Side-chain replacements in a minibinder for an SMI1/KNR4 family protein

The surface that the binder covered was built mostly from loops, with some helix and a little strand. It belonged to an SMI1/KNR4 family protein from Gemmataceae, shown here as what may be a single domain.

Target: MLVDGLPIPERLLAAVDAGKWPRDPQGITKLNVSAERVRQLAAEESAIYPYPPSLFRTVARIVSGPGEYFYTKFGALDQIVPELTVQIGDFGIGADSTILLDYRLHRLDPRVLRLWWPGDRKPNQWVVMAKDFAAFADGLDL

Starting binder, 90 residues: GIYMSKKEFKKQFDEHIKKMLKFIEEKGIKTAEDLLEAIKKFYTGKFYMAVLSILLKLFKKLSDEEKEKVLEKIPEEKKDLKEDFLKMLE

The two are predicted to dock like this:
Amino acid sequence: MLVDGLPIPERLLAAVDAGKWPRDPQGITKLNVSAERVRQLAAEESAIYPYPPSLFRTVARIVSGPGEYFYTKFGALDQIVPELTVQIGDFGIGADSTILLDYRLHRLDPRVLRLWWPGDRKPNQWVVMAKDFAAFADGLDL
Amino acid sequence: GIYMSKKEFKKQFDEHIKKMLKFIEEKGIKTAEDLLEAIKKFYTGKFYMAVLSILLKLFKKLSDEEKEKVLEKIPEEKKDLKEDFLKMLE
């Protein structure tokens, strides 16, 4: 499965087939994993809301369309390559893509980024959540 | 300013979604016209993934006839939404 020419990890597609990742776009719901597992990957968070693959888009596609508001205001676009990042979910704070596959270093084996909100009038930052999708999936028992 | 706390963002999100859900409950969203009104009111670029998810659910519940009317009347500037609705029919 390709999203704007970027291959979705086979491990993610297998999780969909196993019923561990949503297939149906109606109603984005919390991933069935413990808050502790989520905190091991993202210390400030307690839940992940994965998107079904039919809703995956590159950040470049989102910024060129109706999703531009979030990224231009909060999405630290100077820290990513929008054409090489794919939205896959969020942490439940607004459902505007805060978890990305990032293909900048490996076009077939993306790392996972998350948006970090430092507060105190400092700009948001994209930080590495997992070195590749396999590590992300292992952390969440997918 | 361009700096908003995560908590303030979450509050605005909750308020927006609450208004959308109240509109849906009161309107009943049974026809293409109903759904097109919801799209005009809520599909504005803010909180777009949550709004999209709700709109896809509403579209799925429409009759085939009403679905076709929605697809005919979605304006060109919202062609991404039309594409997502078409995927629901596959």
């Amino acid at each position: 499965m390709l999203v704007d020419g970027l291959p979705i990890p086979e491990r993610l597609l297998a999780a969909v087939d196993a019923g561990k990742w949503p297939r149906d776009p109606q109603g984005i719901t919390k991933l069935n994993v413990s808050a502790e597992r989520v905190r091991q990957l993202a210390a400030e968070e307690s839940a992940i809301y994965p998107y079904p693959p039919s809703l995956f888009r590159t950040v470049a596609r989102i910024v060129s369309g109706p999703g531009e508001y979030f990224y231009t205001k909060f999405g630290a676009l100077d820290q990513i390559v929008p054409e090489l990042t794919v939205q896959i979910g969020d942490f439940g704070i607004g459902a505007d893509s805060t978890i990305l596959l990032d293909y900048r270093l490996h076009r077939l084996d993306p790392r996972v980024l998350r948006l970090w909100w430092p507060g105190d009038r400092k700009p948001n930052q994209w930080v590495v959540m997992a070195k590749d999708f396999a590590a992300f999936a292992d952390g969440l028992d997918l | 300013g361009i700096y908003m706390s995560k908590k303030e963002f979450k509050k605005q999100f909750d308020e927006h979604i609450k208004k959308m859900l109240k509109f849906i409950e009161e309107k009943g969203i049974k026809t293409a016209e109903d759904l097109l009104e919801a799209i005009k009111k809520f599909y504005t670029g803010k909180f777009y993934m949550a709004v999209l998810s709700i709109l896809l659910k509403l579209f799925k519940k429409l009759s085939d006839e009403e679905k076709e009317k929605v697809l005919e009347k979605i304006p060109e500037e919202k062609k991404d939404l039309k594409e997502d609705f078409l995927k629901m029919l596959e």

On the target, a hydrophobic patch around I93 and W117, with E45 beside it, met the binder's first helix. The target's P25, I28, Y51 and L55 met the third helix, and its R57 and R61 faced the fifth. All structures and changes in binding described here were predicted, and none was measured. Each design was compared with the parent, meaning the best design up to that point.

1. We begin with Y to A at position 3 and F to T at position 13. The tyrosine had rested on target R121, K122 and P123, the phenylalanine on target I93 and G94. In the model, the pair left binding no better or worse. The alanine only grazed K122, while the threonine hydrogen-bonded to the I93 backbone. Neither ring seemed essential.

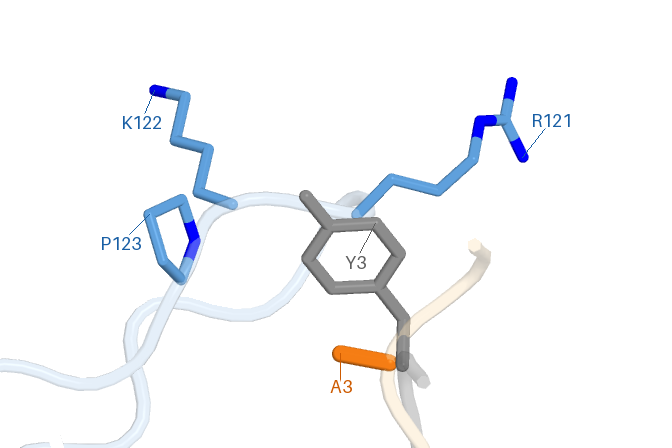
Y to A at position 3 beside target R121, K122 and P123, with the old side chain gray, the new one orange and target residues blue. Each close-up shows one of several predicted models, with close polar atoms joined by dashes; the description keeps to bonds found in a majority of the models.

2. Next came K to F at position 6 and D to W at position 80. The lysine had a salt bridge to target E45 and touched I93 and W117; the aspartate hardly reached target R57 and P66. Predicted binding strength stayed about level with the parent. The phenylalanine lost the bridge, while the tryptophan spread over target R61, G65 and P66, so loss and gain may have cancelled.

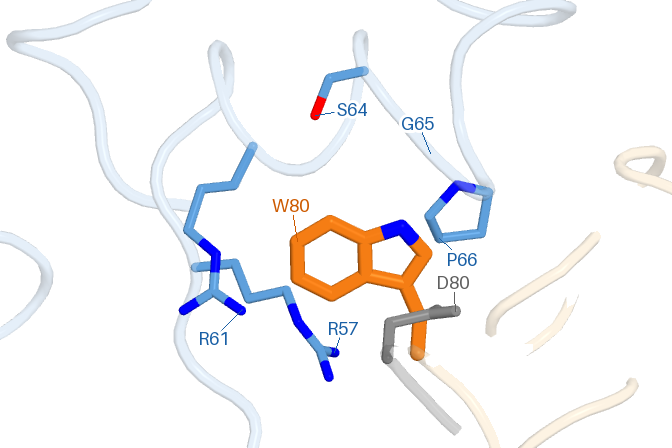
D to W at position 80, with target R57, R61, G65 and P66.

3. This design combined Y to L at position 3, which lay on target R121 through P123, with E to A at position 83, which paired with target R61. The replacements likely left complex formation unaffected. The leucine kept only R121 and the alanine had no stable contact, suggesting that this parent could spare that salt bridge.

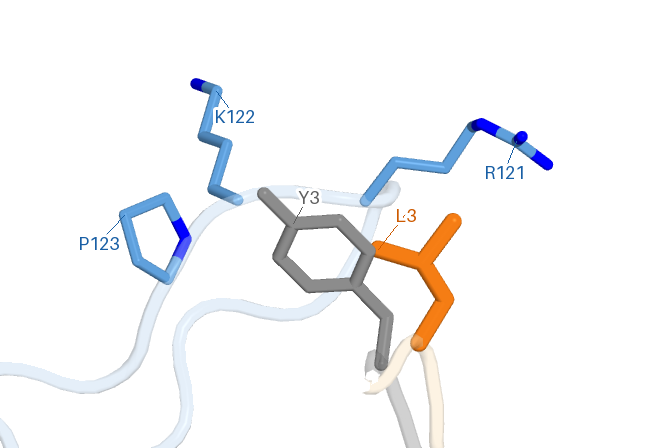
Y to L at position 3, with target R121, K122 and P123.

4. The replacements were K to M at position 6 and F to S at position 9. The lysine had paired with target E45, and the phenylalanine had nestled among target F70, F74, I93 and W117. The modelled binder came out far worse at binding, and could not be placed reliably on the target. Losing a charge pair and a large hydrophobic side chain together plausibly unseated the first helix.

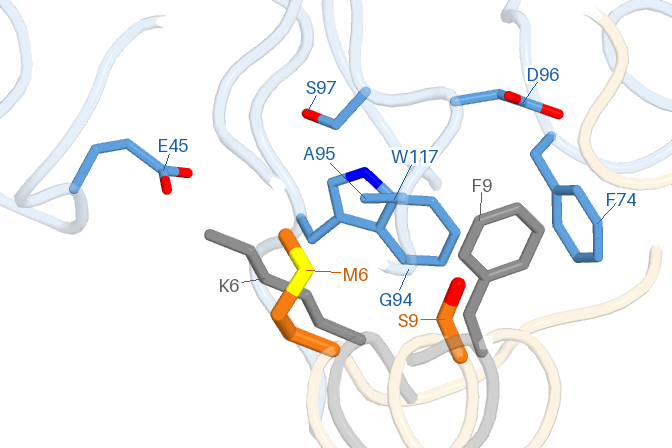
F to S at position 9 and K to M at position 6, with target E45, F74 and W117.

5. F to T at position 13, over target I93 and G94, was now joined by F to M at position 47, which hydrogen-bonded to target D96 through backbone. Computed binding strength was much like the parent's. The threonine made no lasting contact, and the methionine kept the bond, which presumably did not depend on the ring.

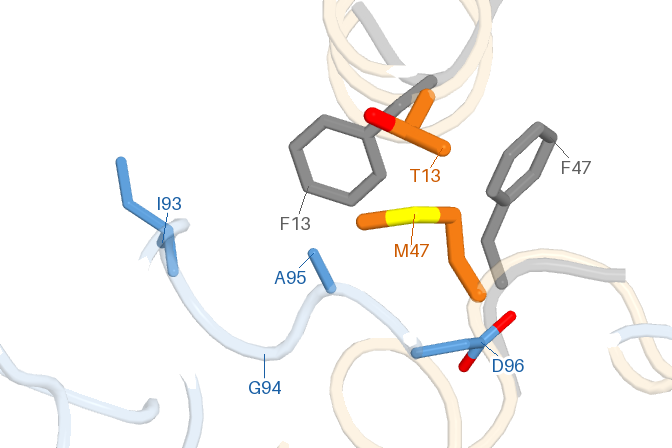
F to M at position 47 and F to T at position 13, with target I93, G94 and D96.

6. Here we had Y to F at position 48 and M to I at position 49. The tyrosine had hydrogen-bonded to target R57 and lain on P66 and G67; the methionine had touched target Y51, L55 and A95. Complex formation was likely unaffected. The phenylalanine lost the R57 bond but kept the packing, and the isoleucine met target I28 and Y51. Hydrophobic coverage apparently sufficed.

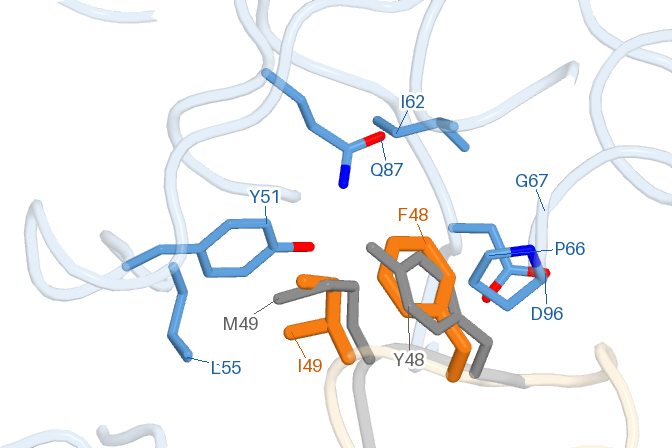
M to I at position 49 and Y to F at position 48, with target Y51, L55, P66 and G67.

7. This design carried K to E at position 6, the partner of target E45, and K to N at position 46, which leaned on target Y69. In the model it bound worse. The glutamate put a negative charge beside E45, and the asparagine scarcely reached Y69. Repulsion and lost packing could both have contributed.

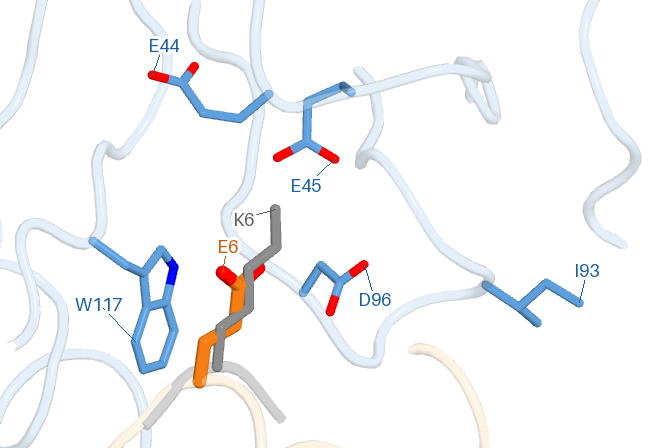
K to E at position 6, with target E45, I93 and W117.

8. Y to F at position 43, against target P66, came with D to E at position 80, at the fringe of target R57 and P66. Predicted strength was level with the parent. The ring stayed on P66, and the glutamate reached target R61 while binder E83 lost its bridge there, perhaps an even trade.

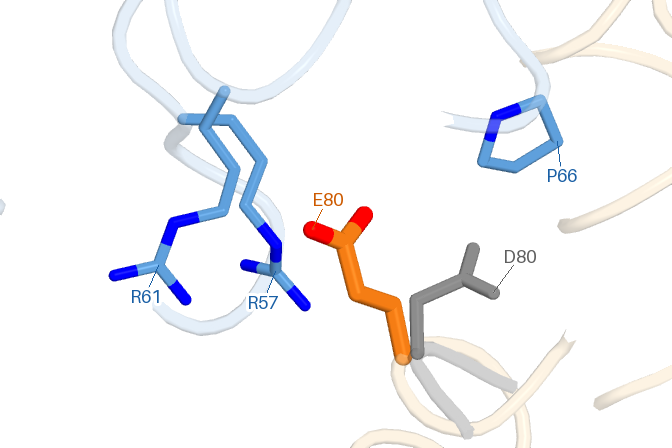
D to E at position 80, with target R57, R61 and P66.

9. Then came K to R at position 6 and D to F at position 84, whose original residues formed salt bridges with target E45 and R57, respectively. The pair likely made little difference to complex formation. The arginine kept its bridge, and the phenylalanine lay against target L55 and R57, where packing may have offset the lost charge.

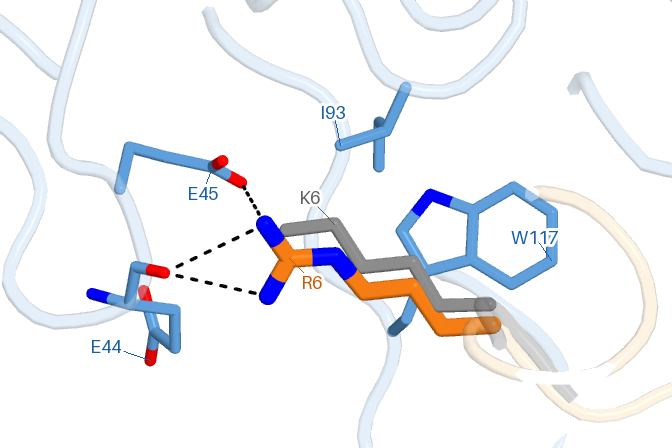
K to R at position 6, with target E45, I93 and W117.

10. K to R at position 6, opposite target E45, was paired with F to L at position 9, amid target F70, F74, I93 and W117. In the model the binder bound better, and this design became the parent. The arginine held E45, and the leucine touched I93, D96 and W117. Binder Y48 traded its bond to target R57 for one to Q87 and gained contact with I62. A smaller hydrophobic residue may have let the binder settle differently, though neither replacement was tested alone.

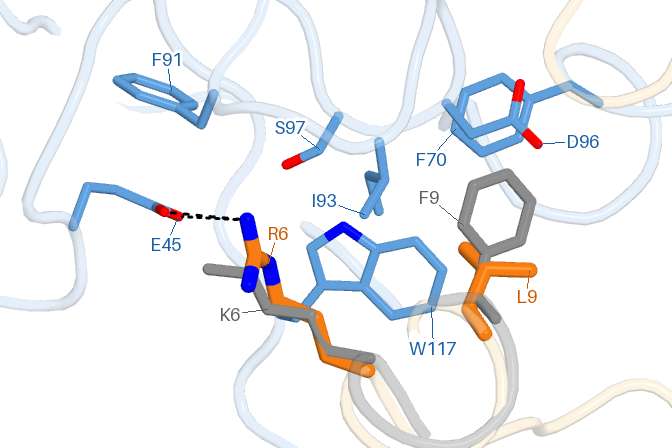
F to L at position 9 and K to R at position 6, with target E45, I93, D96 and W117.

11. The new parent received K to V at position 46 and K to T at position 57. These lysines had lain on target Y69 and Q26, respectively. Predicted binding strength fell below the parent's. The valine touched target Y69 and F70, and the threonine bonded to the target's G27 backbone, but binder Y3 slipped off target K122 and P123. Short, branched residues may have been poor substitutes for flexible lysines.

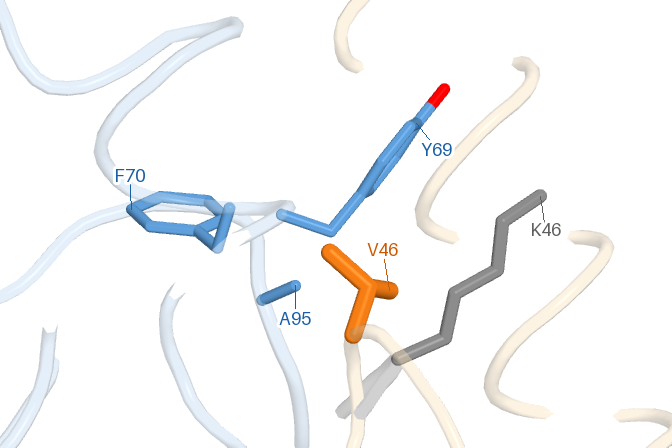
K to V at position 46, with target Y69 and F70.

12. R to K at position 6, bridging to target E45, accompanied D to Y at position 80, which by now engaged target R57 and R61. Complex formation was likely unchanged. The lysine kept its bridge, suggesting that either positive residue served. The tyrosine gave up the R61 salt bridge but covered target R61, G65 and P66 and hydrogen-bonded to S64.

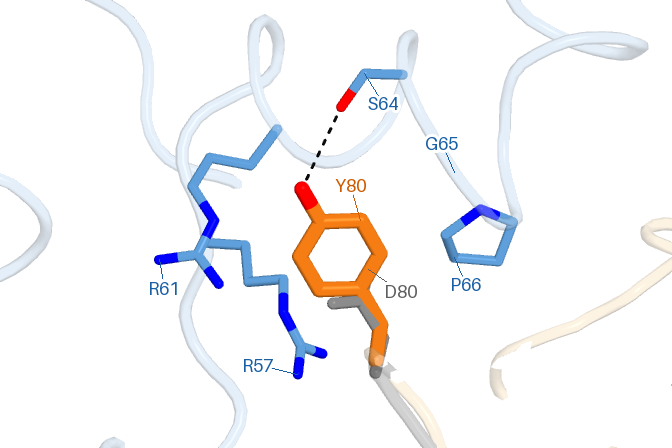
D to Y at position 80, with target R57, R61, S64 and P66.

13. Next were S to Y at position 53, hydrogen-bonded to the target's I28 backbone, and D to Y at position 84, which touched target L55 and paired with R57. The model had this binder binding worse. The first ring contacted target P25, G27, I28 and L55, and the second L55 and R57, but both polar links vanished. Since a ring at 84 had been tolerated earlier, crowding at 53 was one possible cause.

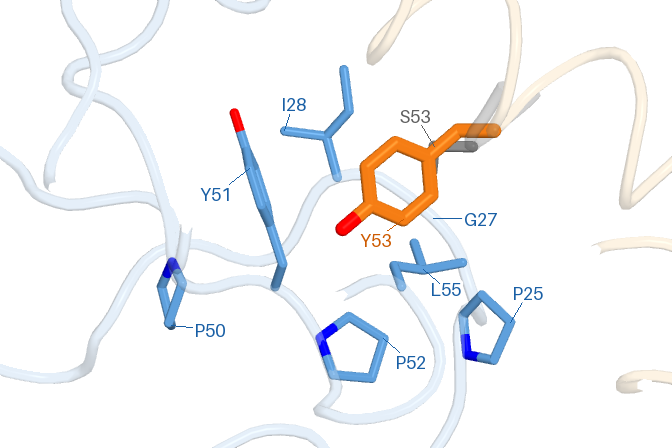
S to Y at position 53, with target P25, G27, I28 and L55.

14. This design had D to E at position 80 and E to V at position 83, both acids having engaged target R57 and R61. Computed strength was lower than the parent's. The new glutamate bridged both arginines, while the valine found no stable partner. Losing the acid at 83 may have mattered more in this parent than at the start, where alanine was tolerated.

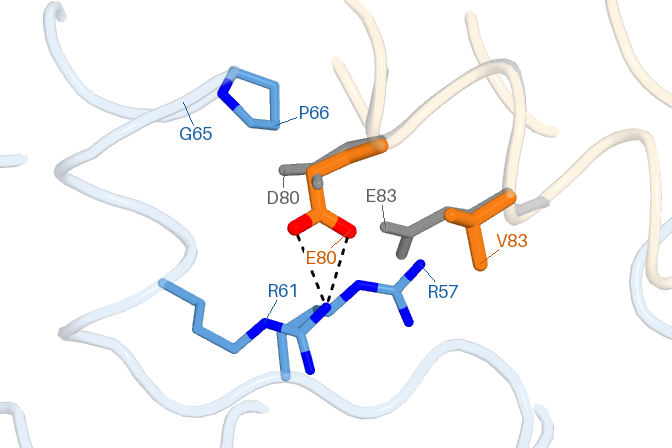
D to E at position 80 and E to V at position 83, with target R57 and R61.

15. K to Q at position 57, on target Q26, went with D to Q at position 84, on target L55 and R57. Together they likely disfavored complex formation. Binder Q57 added a hydrogen bond to the Q26 backbone, but binder Q84 kept only L55, and binder D80 lost its bridge to target R61. Weaker pairing with the arginines may have outweighed the new bond.

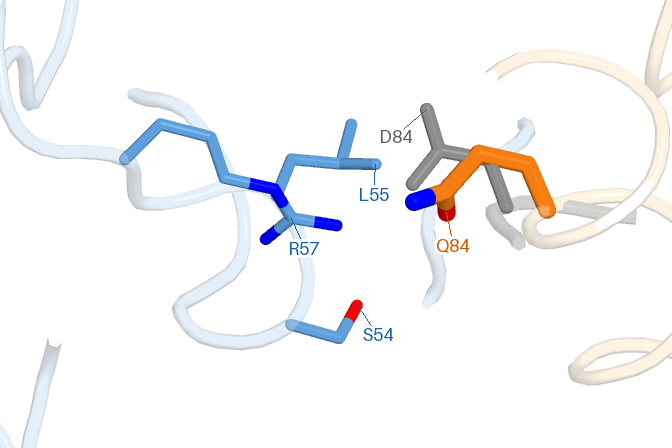
D to Q at position 84, with target S54, L55 and R57.

16. Here were A to V at position 50, which just brushed target G94, and K to W at position 87, which hydrogen-bonded to the target's S54 backbone close to R57. Modelled binding was far worse. The valine only grazed target I28 and G94, and the tryptophan touched S54 without the bond. Added bulk may have interfered, but the contacts did not explain so large a drop.

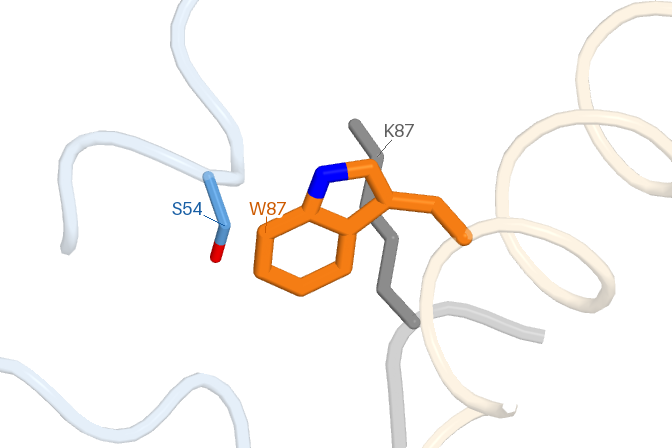
K to W at position 87, with target S54.

17. M to I at position 4, against target F74, came with M to V at position 88, against target P25 and Q26. Predicted strength was higher than the parent's, and both replacements were carried forward. The isoleucine stayed on F74, the valine kept P25, and binder M49 gained target G94. Less flexible side chains may cost less to fix in place, though the contacts gave no clear reason and the two effects were not separated.

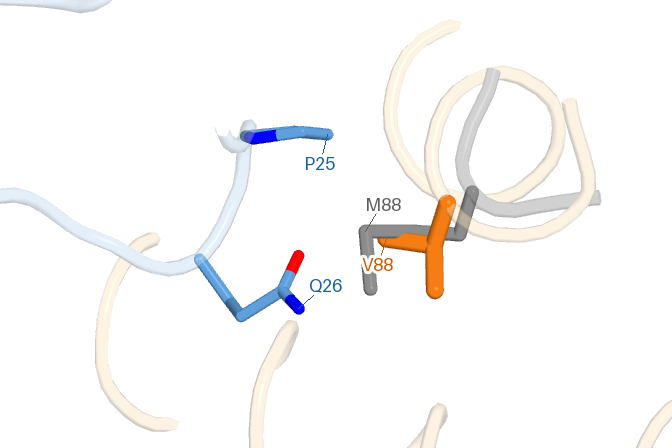
M to V at position 88, with target P25 and Q26.

18. That parent received K to M at position 46, on target Y69, and E to K at position 83, paired with target R57 and R61. The pair likely disfavored complex formation. The methionine stayed on Y69, the lysine made no steady contact, and binder Y48 lost its backbone bond to target G94. A positive charge probably suited the arginines poorly, although every design altering position 46 had also fared worse.

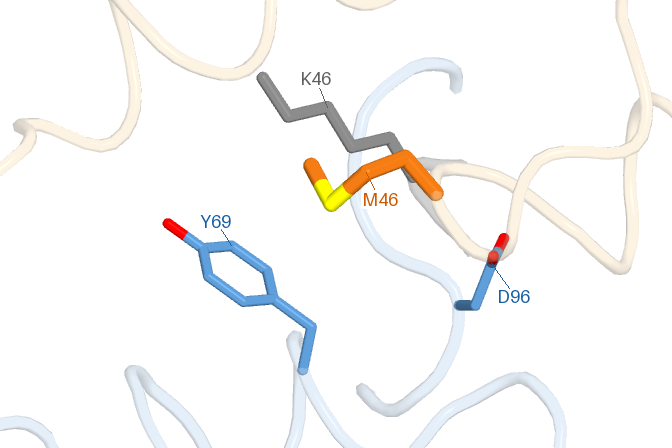
K to M at position 46, with target Y69 and D96.

19. A to S at position 50, barely reaching target G94, was combined with L to F at position 52, on target L55. In the model the binder bound worse. The phenylalanine stayed on L55, and the serine hydrogen-bonded to the G94 backbone, while binder Y48 lost its own bond there. Either larger side chain might have nudged the third helix.

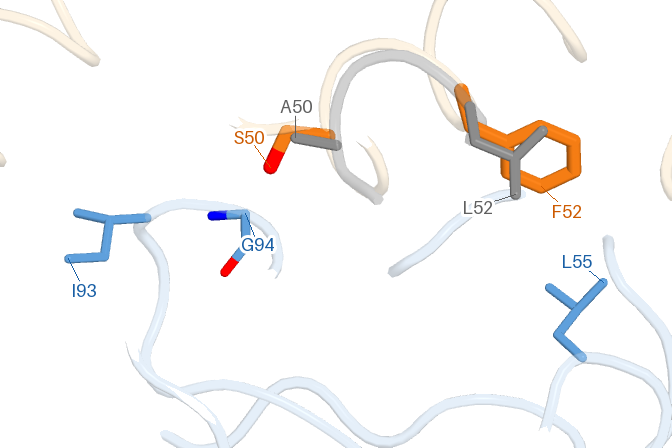
L to F at position 52 and A to S at position 50, with target L55, I93 and G94.

The best overall was design 17, with a confidently modelled interface and predicted binding far better than the start. It carried M to I at position 4, K to R at position 6, F to L at position 9 and M to V at position 88.

Final binder: GIYISRKELKKQFDEHIKKMLKFIEEKGIKTAEDLLEAIKKFYTGKFYMAVLSILLKLFKKLSDEEKEKVLEKIPEEKKDLKEDFLKVLE

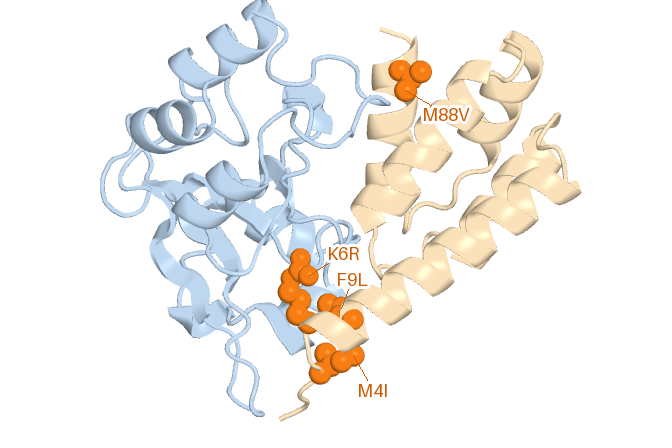
The whole final complex, with the target pale blue, the binder pale orange and side chains that differ from the start as orange spheres.

So what did this target want? Around the first helix, the predictions favored a positive residue at binder position 6 facing target E45, and a hydrophobic one at 9, best seen with leucine, against target I93 and W117. At the edges, they favored isoleucine at 4 on target F74 together with valine at 88 on target P25. In the middle, the favored designs had an aromatic ring at 48 over target P66 and G67, hydrophobic residues at 49 and 52 near target Y51 and L55, and small ones at 50 and 53. They kept acids at 80, 83 and 84 facing target R57 and R61, and lysines at 46, 57 and 87. Binder positions 3, 13 and 80 appeared forgiving.

Because replacements always came in pairs, the warnings were provisional. The predictions argued against an acid at 6, a small polar residue at 9, a positive charge at 83, and extra bulk at 50, 52, 53 or 87.